Client: The target is an S26 family signal peptidase from Acetobacteraceae: MLTGLGLIAVPTVAGWQSRVFWNASASVPLGLYIAAPADDIALGDLVLVRPPETLAAFLGERGYLARGVPLLKHVAALPPQVVCAEGTAIIVDGGSVAHRRATDRLGRALPTWHGCHALEPGEVLLLNGGEPDSLDGRYFGPLPRTSIVARLRPVWITGRGP

The starting nanobody, numbered sequentially along its chain, is: QVQLQESGGGLVQPGGSLRLSCAASGTSSLGNFLGWYRQAPGKERELVASIIGESDTNYAESVEGRFTISRDNVKNTLYLQMNSLKPEDTAMYYCRDDFRDSWGQGTQVTVSS

A model of the two together, with the target as the first chain:
Amino acid sequence: MLTGLGLIAVPTVAGWQSRVFWNASASVPLGLYIAAPADDIALGDLVLVRPPETLAAFLGERGYLARGVPLLKHVAALPPQVVCAEGTAIIVDGGSVAHRRATDRLGRALPTWHGCHALEPGEVLLLNGGEPDSLDGRYFGPLPRTSIVARLRPVWITGRGP
Amino acid sequence: QVQLQESGGGLVQPGGSLRLSCAASGTSSLGNFLGWYRQAPGKERELVASIIGESDTNYAESVEGRFTISRDNVKNTLYLQMNSLKPEDTAMYYCRDDFRDSWGQGTQVTVSS
């Protein structure tokens, strides 16, 4: 007895906004990720980031990231959370979430920011907090929310643990 | 919200110097991602100098060694010191706060003999 096949709904998403990406970056687990619209983001989401042009120029000049290559970072803080940079510590709502270095591995000074800032609508702090070598908001501070171009979900990642 | 106003442009002979200023006003101070852009007639806008945070600067190859970007947080002002000016530096110069996505109206720099 043959039962009928279920309908396979191929989503025809206008604008082709969901895409599959292979991540080879060391600061995020290697694997295959799917991009989805960034309409609703939440703490801990992995996001695809297009840095502001001035930041992109800095990253390119230093050889950290080729121009046009997006960053992959986690959402570490959203409005109305308070973010602070004190000494080496990055603090979100009173809890330390990352530490920054003074220099990169070539001895060049890394950018700093100081003080406390309650995030306003349209601001976001992006950190890979468990990665000591991540080049993220611990150095640059908050970014505009519009820098986020997609949310990423893992489809297939390597099983390598910490 | 930030509003930006450029000043300091003008006509100068080759080899001369100019200092551009970009004064910020409104409810917010200048952000951490600031740049000077220029656009010559018939060309695309280009980033010529940038400053990240307080002191991390970057320059286009065509102006490196001749231009210096700086900021004064007390005056809420971004500067571009332009030395050894060449005719090819002739352009409308704009400041931008990339964080706020805010542009100034521009100031004309003309280098001619």

Consultant: All structures and binding outcomes here are computed predictions, not measurements.

Client: What do the binder replacements Ser29 to Tyr and Asn58 to Arg do to the interaction?

Consultant: They are predicted to loosen it, so the starting design remains our template. Tyr29 finds target Trp113, His117 and Pro142, and Arg58 turns a contact with target Glu61 into a salt bridge. However, the pose shifts, and the binder's framework loses contacts with target Glu53 and Thr54, perhaps outweighing those gains.

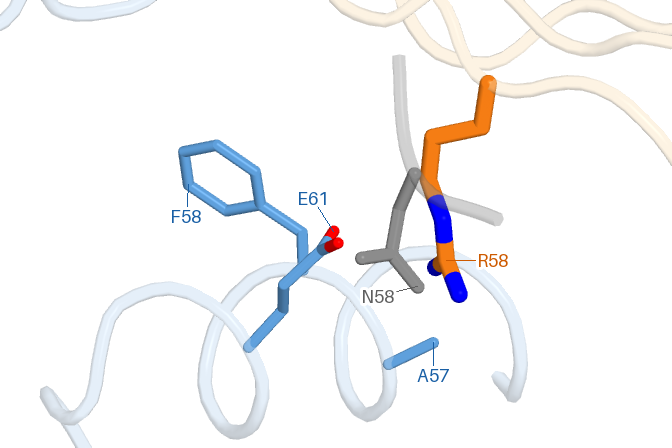
Asn58 to Arg near target Phe58 and Glu61, with the old side chain gray, the new one orange and target residues blue. Dashes in these pictures mark polar contacts in a single prediction; only those that persist from model to model count as bonds in the text.

Client: Would you keep or drop Leu34 to Lys with Glu54 to His?

Consultant: Drop them; predicted binding suffers badly. Binder Leu34 and Glu54 only graze target Thr54 and His114, respectively. The variant cannot be placed reliably, so contacts don't explain the loss.

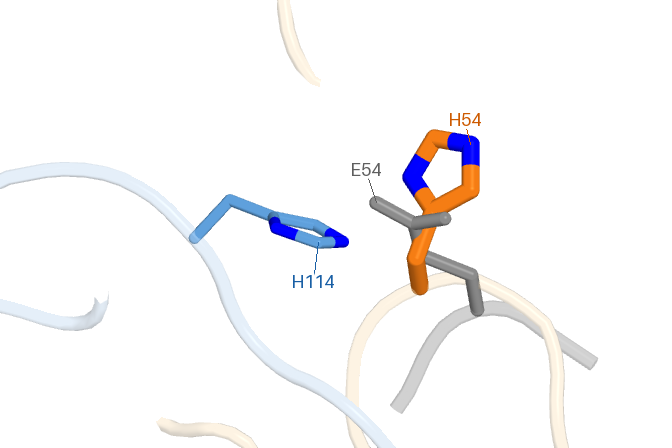
Glu54 to His near target His114.

Client: Predict target engagement after Phe33 to His, Ile52 to Gly and Asp98 to Asn.

Consultant: Probably far weaker, with no dependable pose. In the template, Phe33 rests against target Leu55, Phe140 and Leu143, Ile52 against target Leu55, Phe58 and Pro111, and Asp98 hydrogen-bonds to the backbone of target Glu53 and Thr54. Losing hydrophobic bulk and a charged hydrogen-bond acceptor together plausibly removes several anchors.

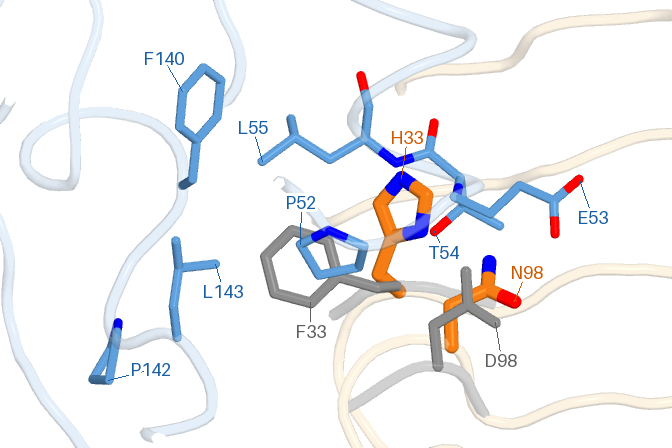
Asp98 to Asn and Phe33 to His, overlaid on the earlier pose near target Glu53, Thr54, Leu55, Phe140 and Leu143.

Client: I'm worried Asn58 to Glu might wreck binding. Should I be?

Consultant: Yes, binding is predicted to worsen. Binder Glu58 gains a salt bridge with target Arg62, but puts negative charge beside target Glu61, which the neutral Asn simply touched. Repulsion likely outweighs the gain.

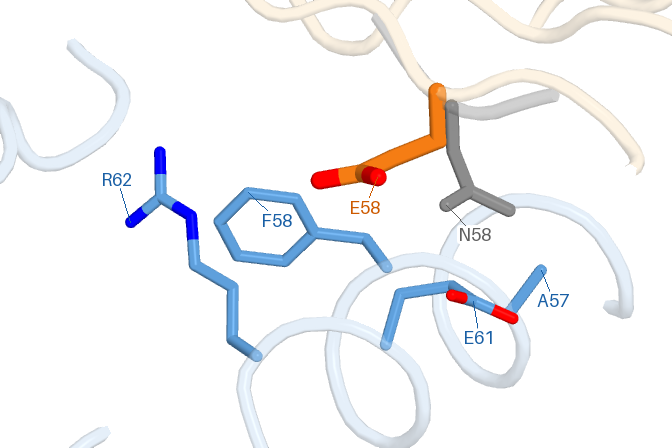
Asn58 to Glu near target Phe58, Glu61 and Arg62.

Client: Up, down or flat: binding after Asn58 to Arg, Asp98 to Glu and Phe99 to Leu?

Consultant: Up, by prediction, making this the template. Arg58 pairs with target Glu61, despite target Arg62 nearby. Glu98 keeps the Asp's hydrogen bonds, though its charge lies close to target Glu53. Leu99 retains contact with target Glu123, Leu143 and Pro144 and adds Pro142. No single replacement can take the credit.

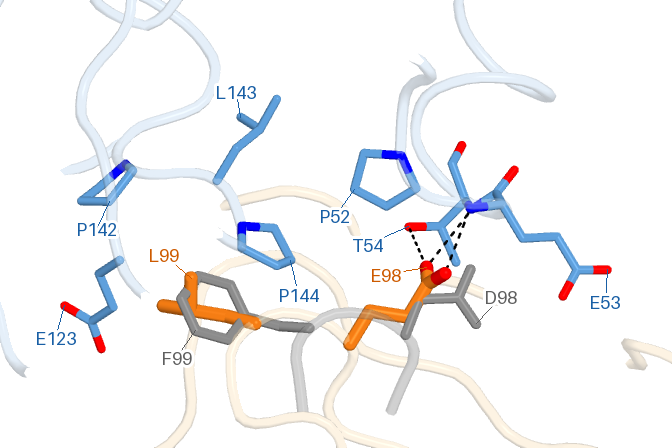
Asp98 to Glu and Phe99 to Leu near target Glu53, Thr54, Glu123 and Pro142 to Pro144.

Client: What happens to the interaction with Ser28 to Met, Ile52 to Asn and Arg58 to Lys?

Consultant: It loosens sharply in the model, and the pose moves. Met28 trades a hydrogen bond to target Glu120 for contact with His117. Lys58 keeps the salt bridge but leaves target Phe58. Asn52 loses all the packing Ile provided, suggesting a polar group suits that hydrophobic patch poorly.

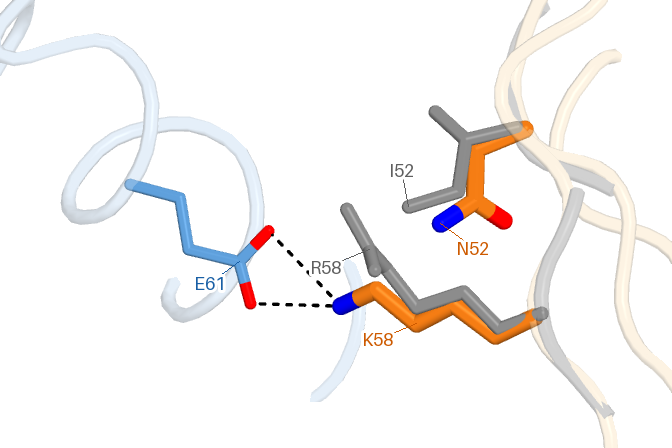
Arg58 to Lys and Ile52 to Asn near target Glu61, with the old binder overlaid on the new pose.

Client: Keep or drop Asp56 to Thr?

Consultant: Keep it as the new template; predicted binding improves. Thr56 gives up a salt bridge with target Arg62 but still lies against target Phe58 and Pro111, where a neutral side chain may fit better. Binder Arg58 also no longer sits close to target Arg62's like charge.

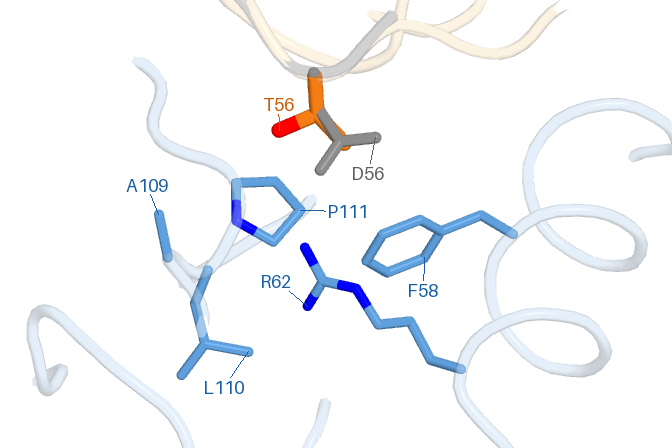
Asp56 to Thr near target Phe58, Arg62 and Pro111.

Client: What do you predict for Phe33 to Trp with Glu54 to Gln?

Consultant: Probably much weaker engagement. Trp33 touches the same target residues as Phe, but binder Ile52 loses target Leu55. Gln54 keeps a backbone hydrogen bond with target Thr112 while losing Glu's other hydrogen bonds to Thr112 and His114. Crowding, those lost bonds, or both could be responsible.

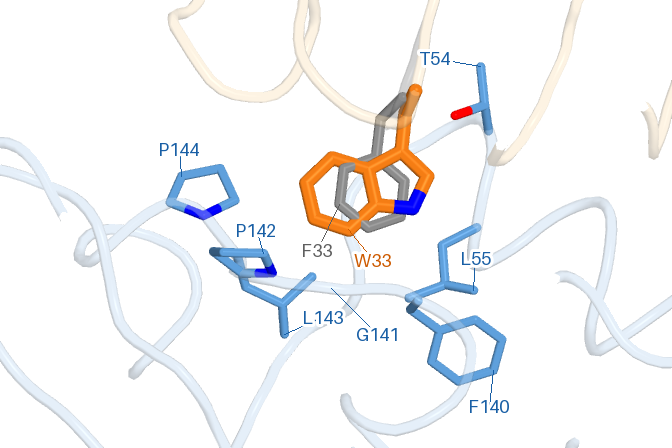
Phe33 to Trp near target Leu55, Phe140 and Leu143.

Client: Should I worry about Leu34 to Glu, Leu99 to Ile and Arg100 to Gln?

Consultant: Yes, binding is expected to decline. Glu34 makes no lasting contact, Ile99 lets go of target Glu123, and Gln100 forfeits Arg's salt bridges to target Glu120 and Glu123. Leaving that acidic patch without its positive partner is a plausible cost.

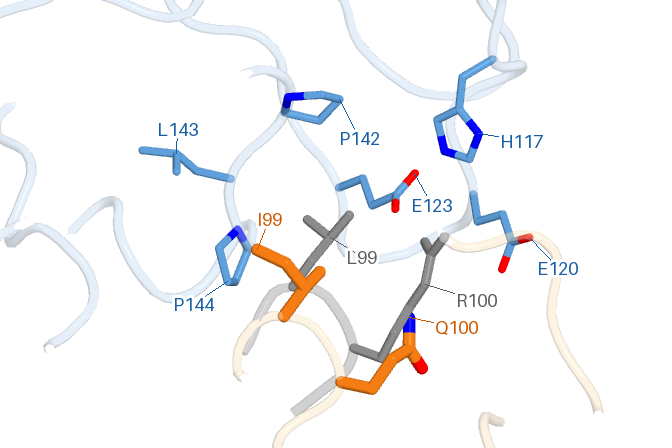
Leu99 to Ile and Arg100 to Gln near target Glu120, Glu123, Leu143 and Pro144.

Client: Up, down or flat after Leu99 to Glu?

Consultant: Down, in the model. Glu99 touches target Pro142 but abandons Leu143 and Pro144, and brings like charge near target Glu123. A nonpolar surface bordered by an acid seems a poor home for a carboxylate.

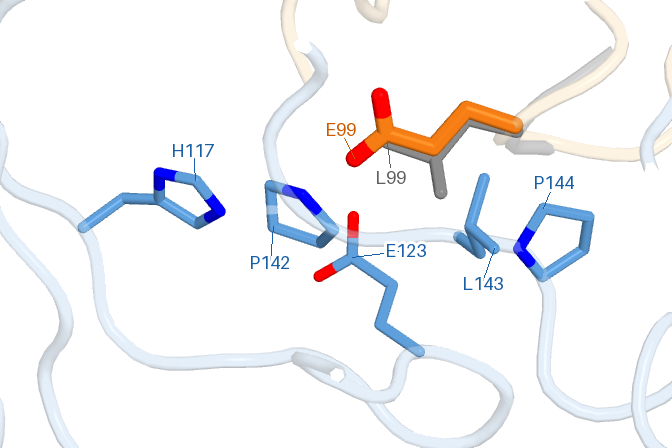
Leu99 to Glu near target Glu123 and Pro142 to Pro144.

Client: What does Ser28 to Arg do to the interaction?

Consultant: Nothing notable is predicted, and the template stays. A hydrogen bond to target Glu120 becomes a salt bridge. Binder Arg100 already pairs with that acid, so another positive charge may add little.

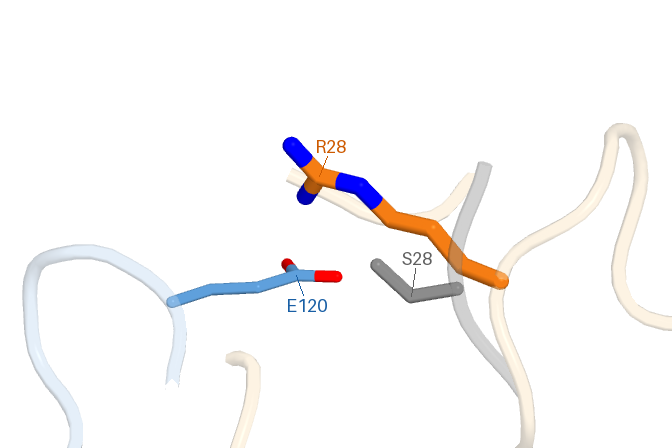
Ser28 to Arg near target Glu120.

Client: Would you keep or drop Thr56 to Tyr?

Consultant: Either way; predicted binding hardly shifts, so Thr stays. Tyr56 preserves contact with target Phe58 and Pro111 and adds a hydrogen bond to target Glu61. Losses elsewhere, including binder Tyr37's bond to target Glu53, may offset that.

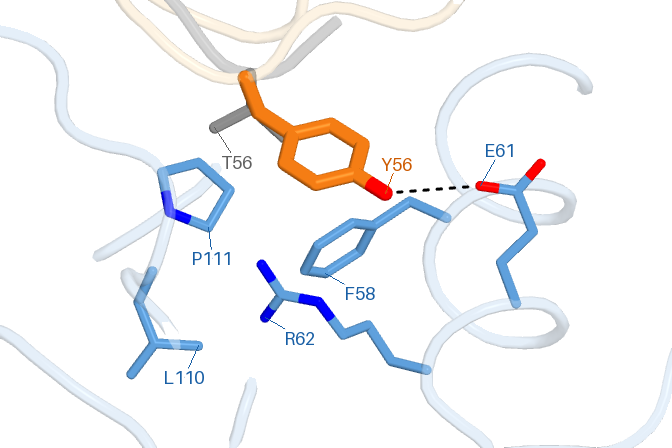
Thr56 to Tyr near target Phe58, Glu61 and Pro111.

Client: Predict the consequence of Ser50 to Thr, Glu54 to Tyr and Thr56 to Ile.

Consultant: Probably far weaker engagement, in a shifted pose. Thr50 loses target Thr54, and Ile56 swaps target Phe58 for Leu110. Tyr54 still touches target His114 but loses every hydrogen bond Glu made there and at Thr112. That again suggests binder Glu54 matters, without isolating it.

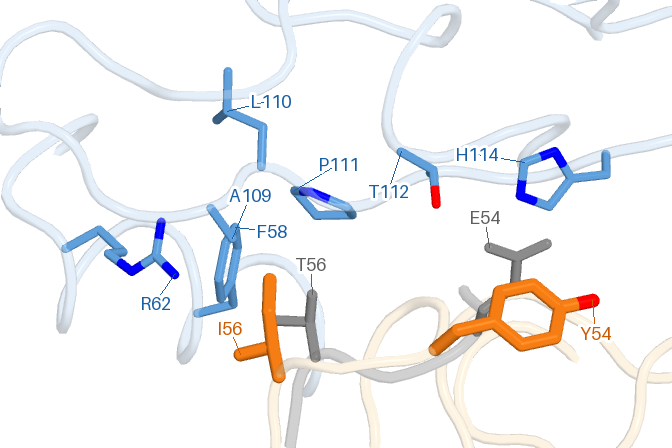
Thr56 to Ile and Glu54 to Tyr near target Leu110, Pro111, Thr112 and His114.

Client: Might Leu34 to Tyr with Leu99 to Tyr wreck binding?

Consultant: Yes, a large decline is predicted. Tyr99 keeps Leu's contacts and adds a hydrogen bond to target Glu123, but Tyr34 has no steady partner, and binder Phe33 loses target Phe140. The added bulk may disturb neighboring packing.

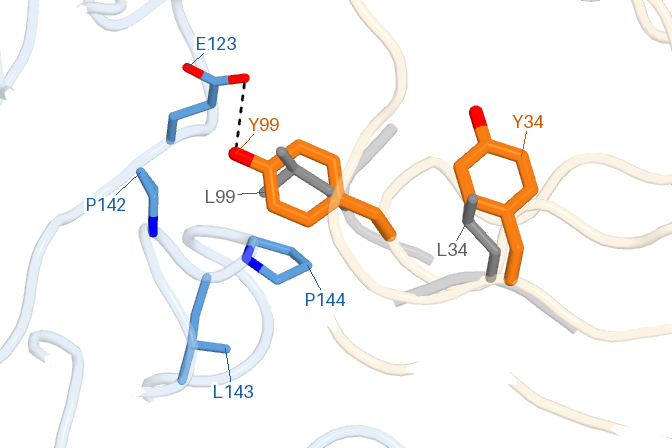
Leu99 to Tyr and Leu34 to Tyr, with target Glu123 and Pro142 to Pro144.

Client: Up, down or flat with Asn32 to Asp, Leu34 to Thr and Arg96 to Asn?

Consultant: Down, as modelled. Asp32 touches target Trp113 but loses Asn's hydrogen bond to the backbone of target Phe140, perhaps because Asp lacks a side-chain donor. Thr34 and Asn96 lose faint contacts with target Thr54 and Glu53, and binder Glu54's backbone bond to target Thr112 also goes.

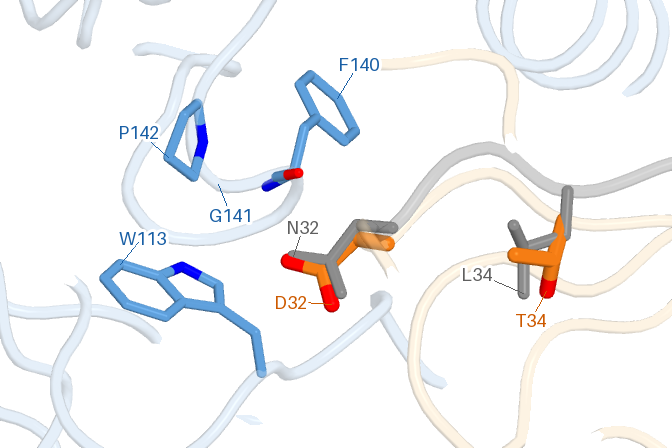
Asn32 to Asp and Leu34 to Thr, with target Trp113 and Phe140.

Client: What do Ser29 to Tyr and Ser50 to His do to the interaction?

Consultant: They are predicted to tighten it, giving a new template. Where Ser29 had no stable partner, Tyr lies against target His117 and hydrogen-bonds to Glu123. His50 maintains contact with target Thr54, and binder Thr27 gains a bond to target Glu120. Tyr29 sat differently in the first trial, so its value may depend on context.

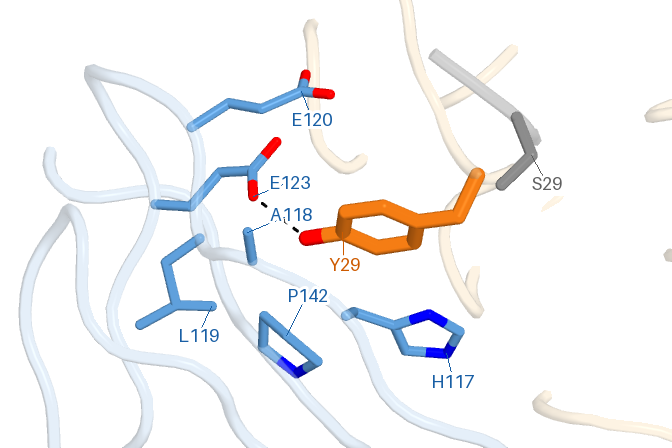
Ser29 to Tyr near target His117, Glu120 and Glu123.

Client: Which design is best overall?

Consultant: This last template, carrying Tyr29, His50, Thr56, Arg58, Glu98 and Leu99. It has a confidently modelled interface and is predicted to bind far better than the start: QVQLQESGGGLVQPGGSLRLSCAASGTSYLGNFLGWYRQAPGKERELVAHIIGESTTRYAESVEGRFTISRDNVKNTLYLQMNSLKPEDTAMYYCRDELRDSWGQGTQVTVSS

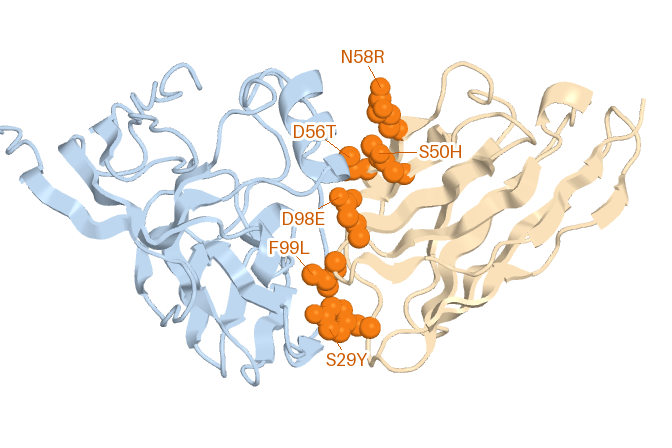
The final complex, with the target pale blue, the binder pale orange and side chains that differ from the start as orange spheres.

Client: What does this target want from a binder?

Consultant: The predictions favor a hydrophobic center: binder Phe33 against target Leu55, Phe140 and Leu143, Ile52 against Phe58 and Pro111, and Leu99 along Pro142 to Pro144. Binder position 56 does better with neutral Thr or Tyr than with Asp.

Around that center, they favor binder Arg58 opposite target Glu61, and Arg100 opposite Glu120 and Glu123, with Tyr29 alongside. Hydrogen bonds come from binder Glu54 to target Thr112 and His114, Glu98 to the Glu53 and Thr54 backbone, and Asn32 to the Phe140 backbone.

They argue against Glu at binder positions 58 and 99. Variants replacing binder Phe33, Leu34, Ile52 or Glu54 also fare worse, although always with other replacements present, so those warnings are less certain.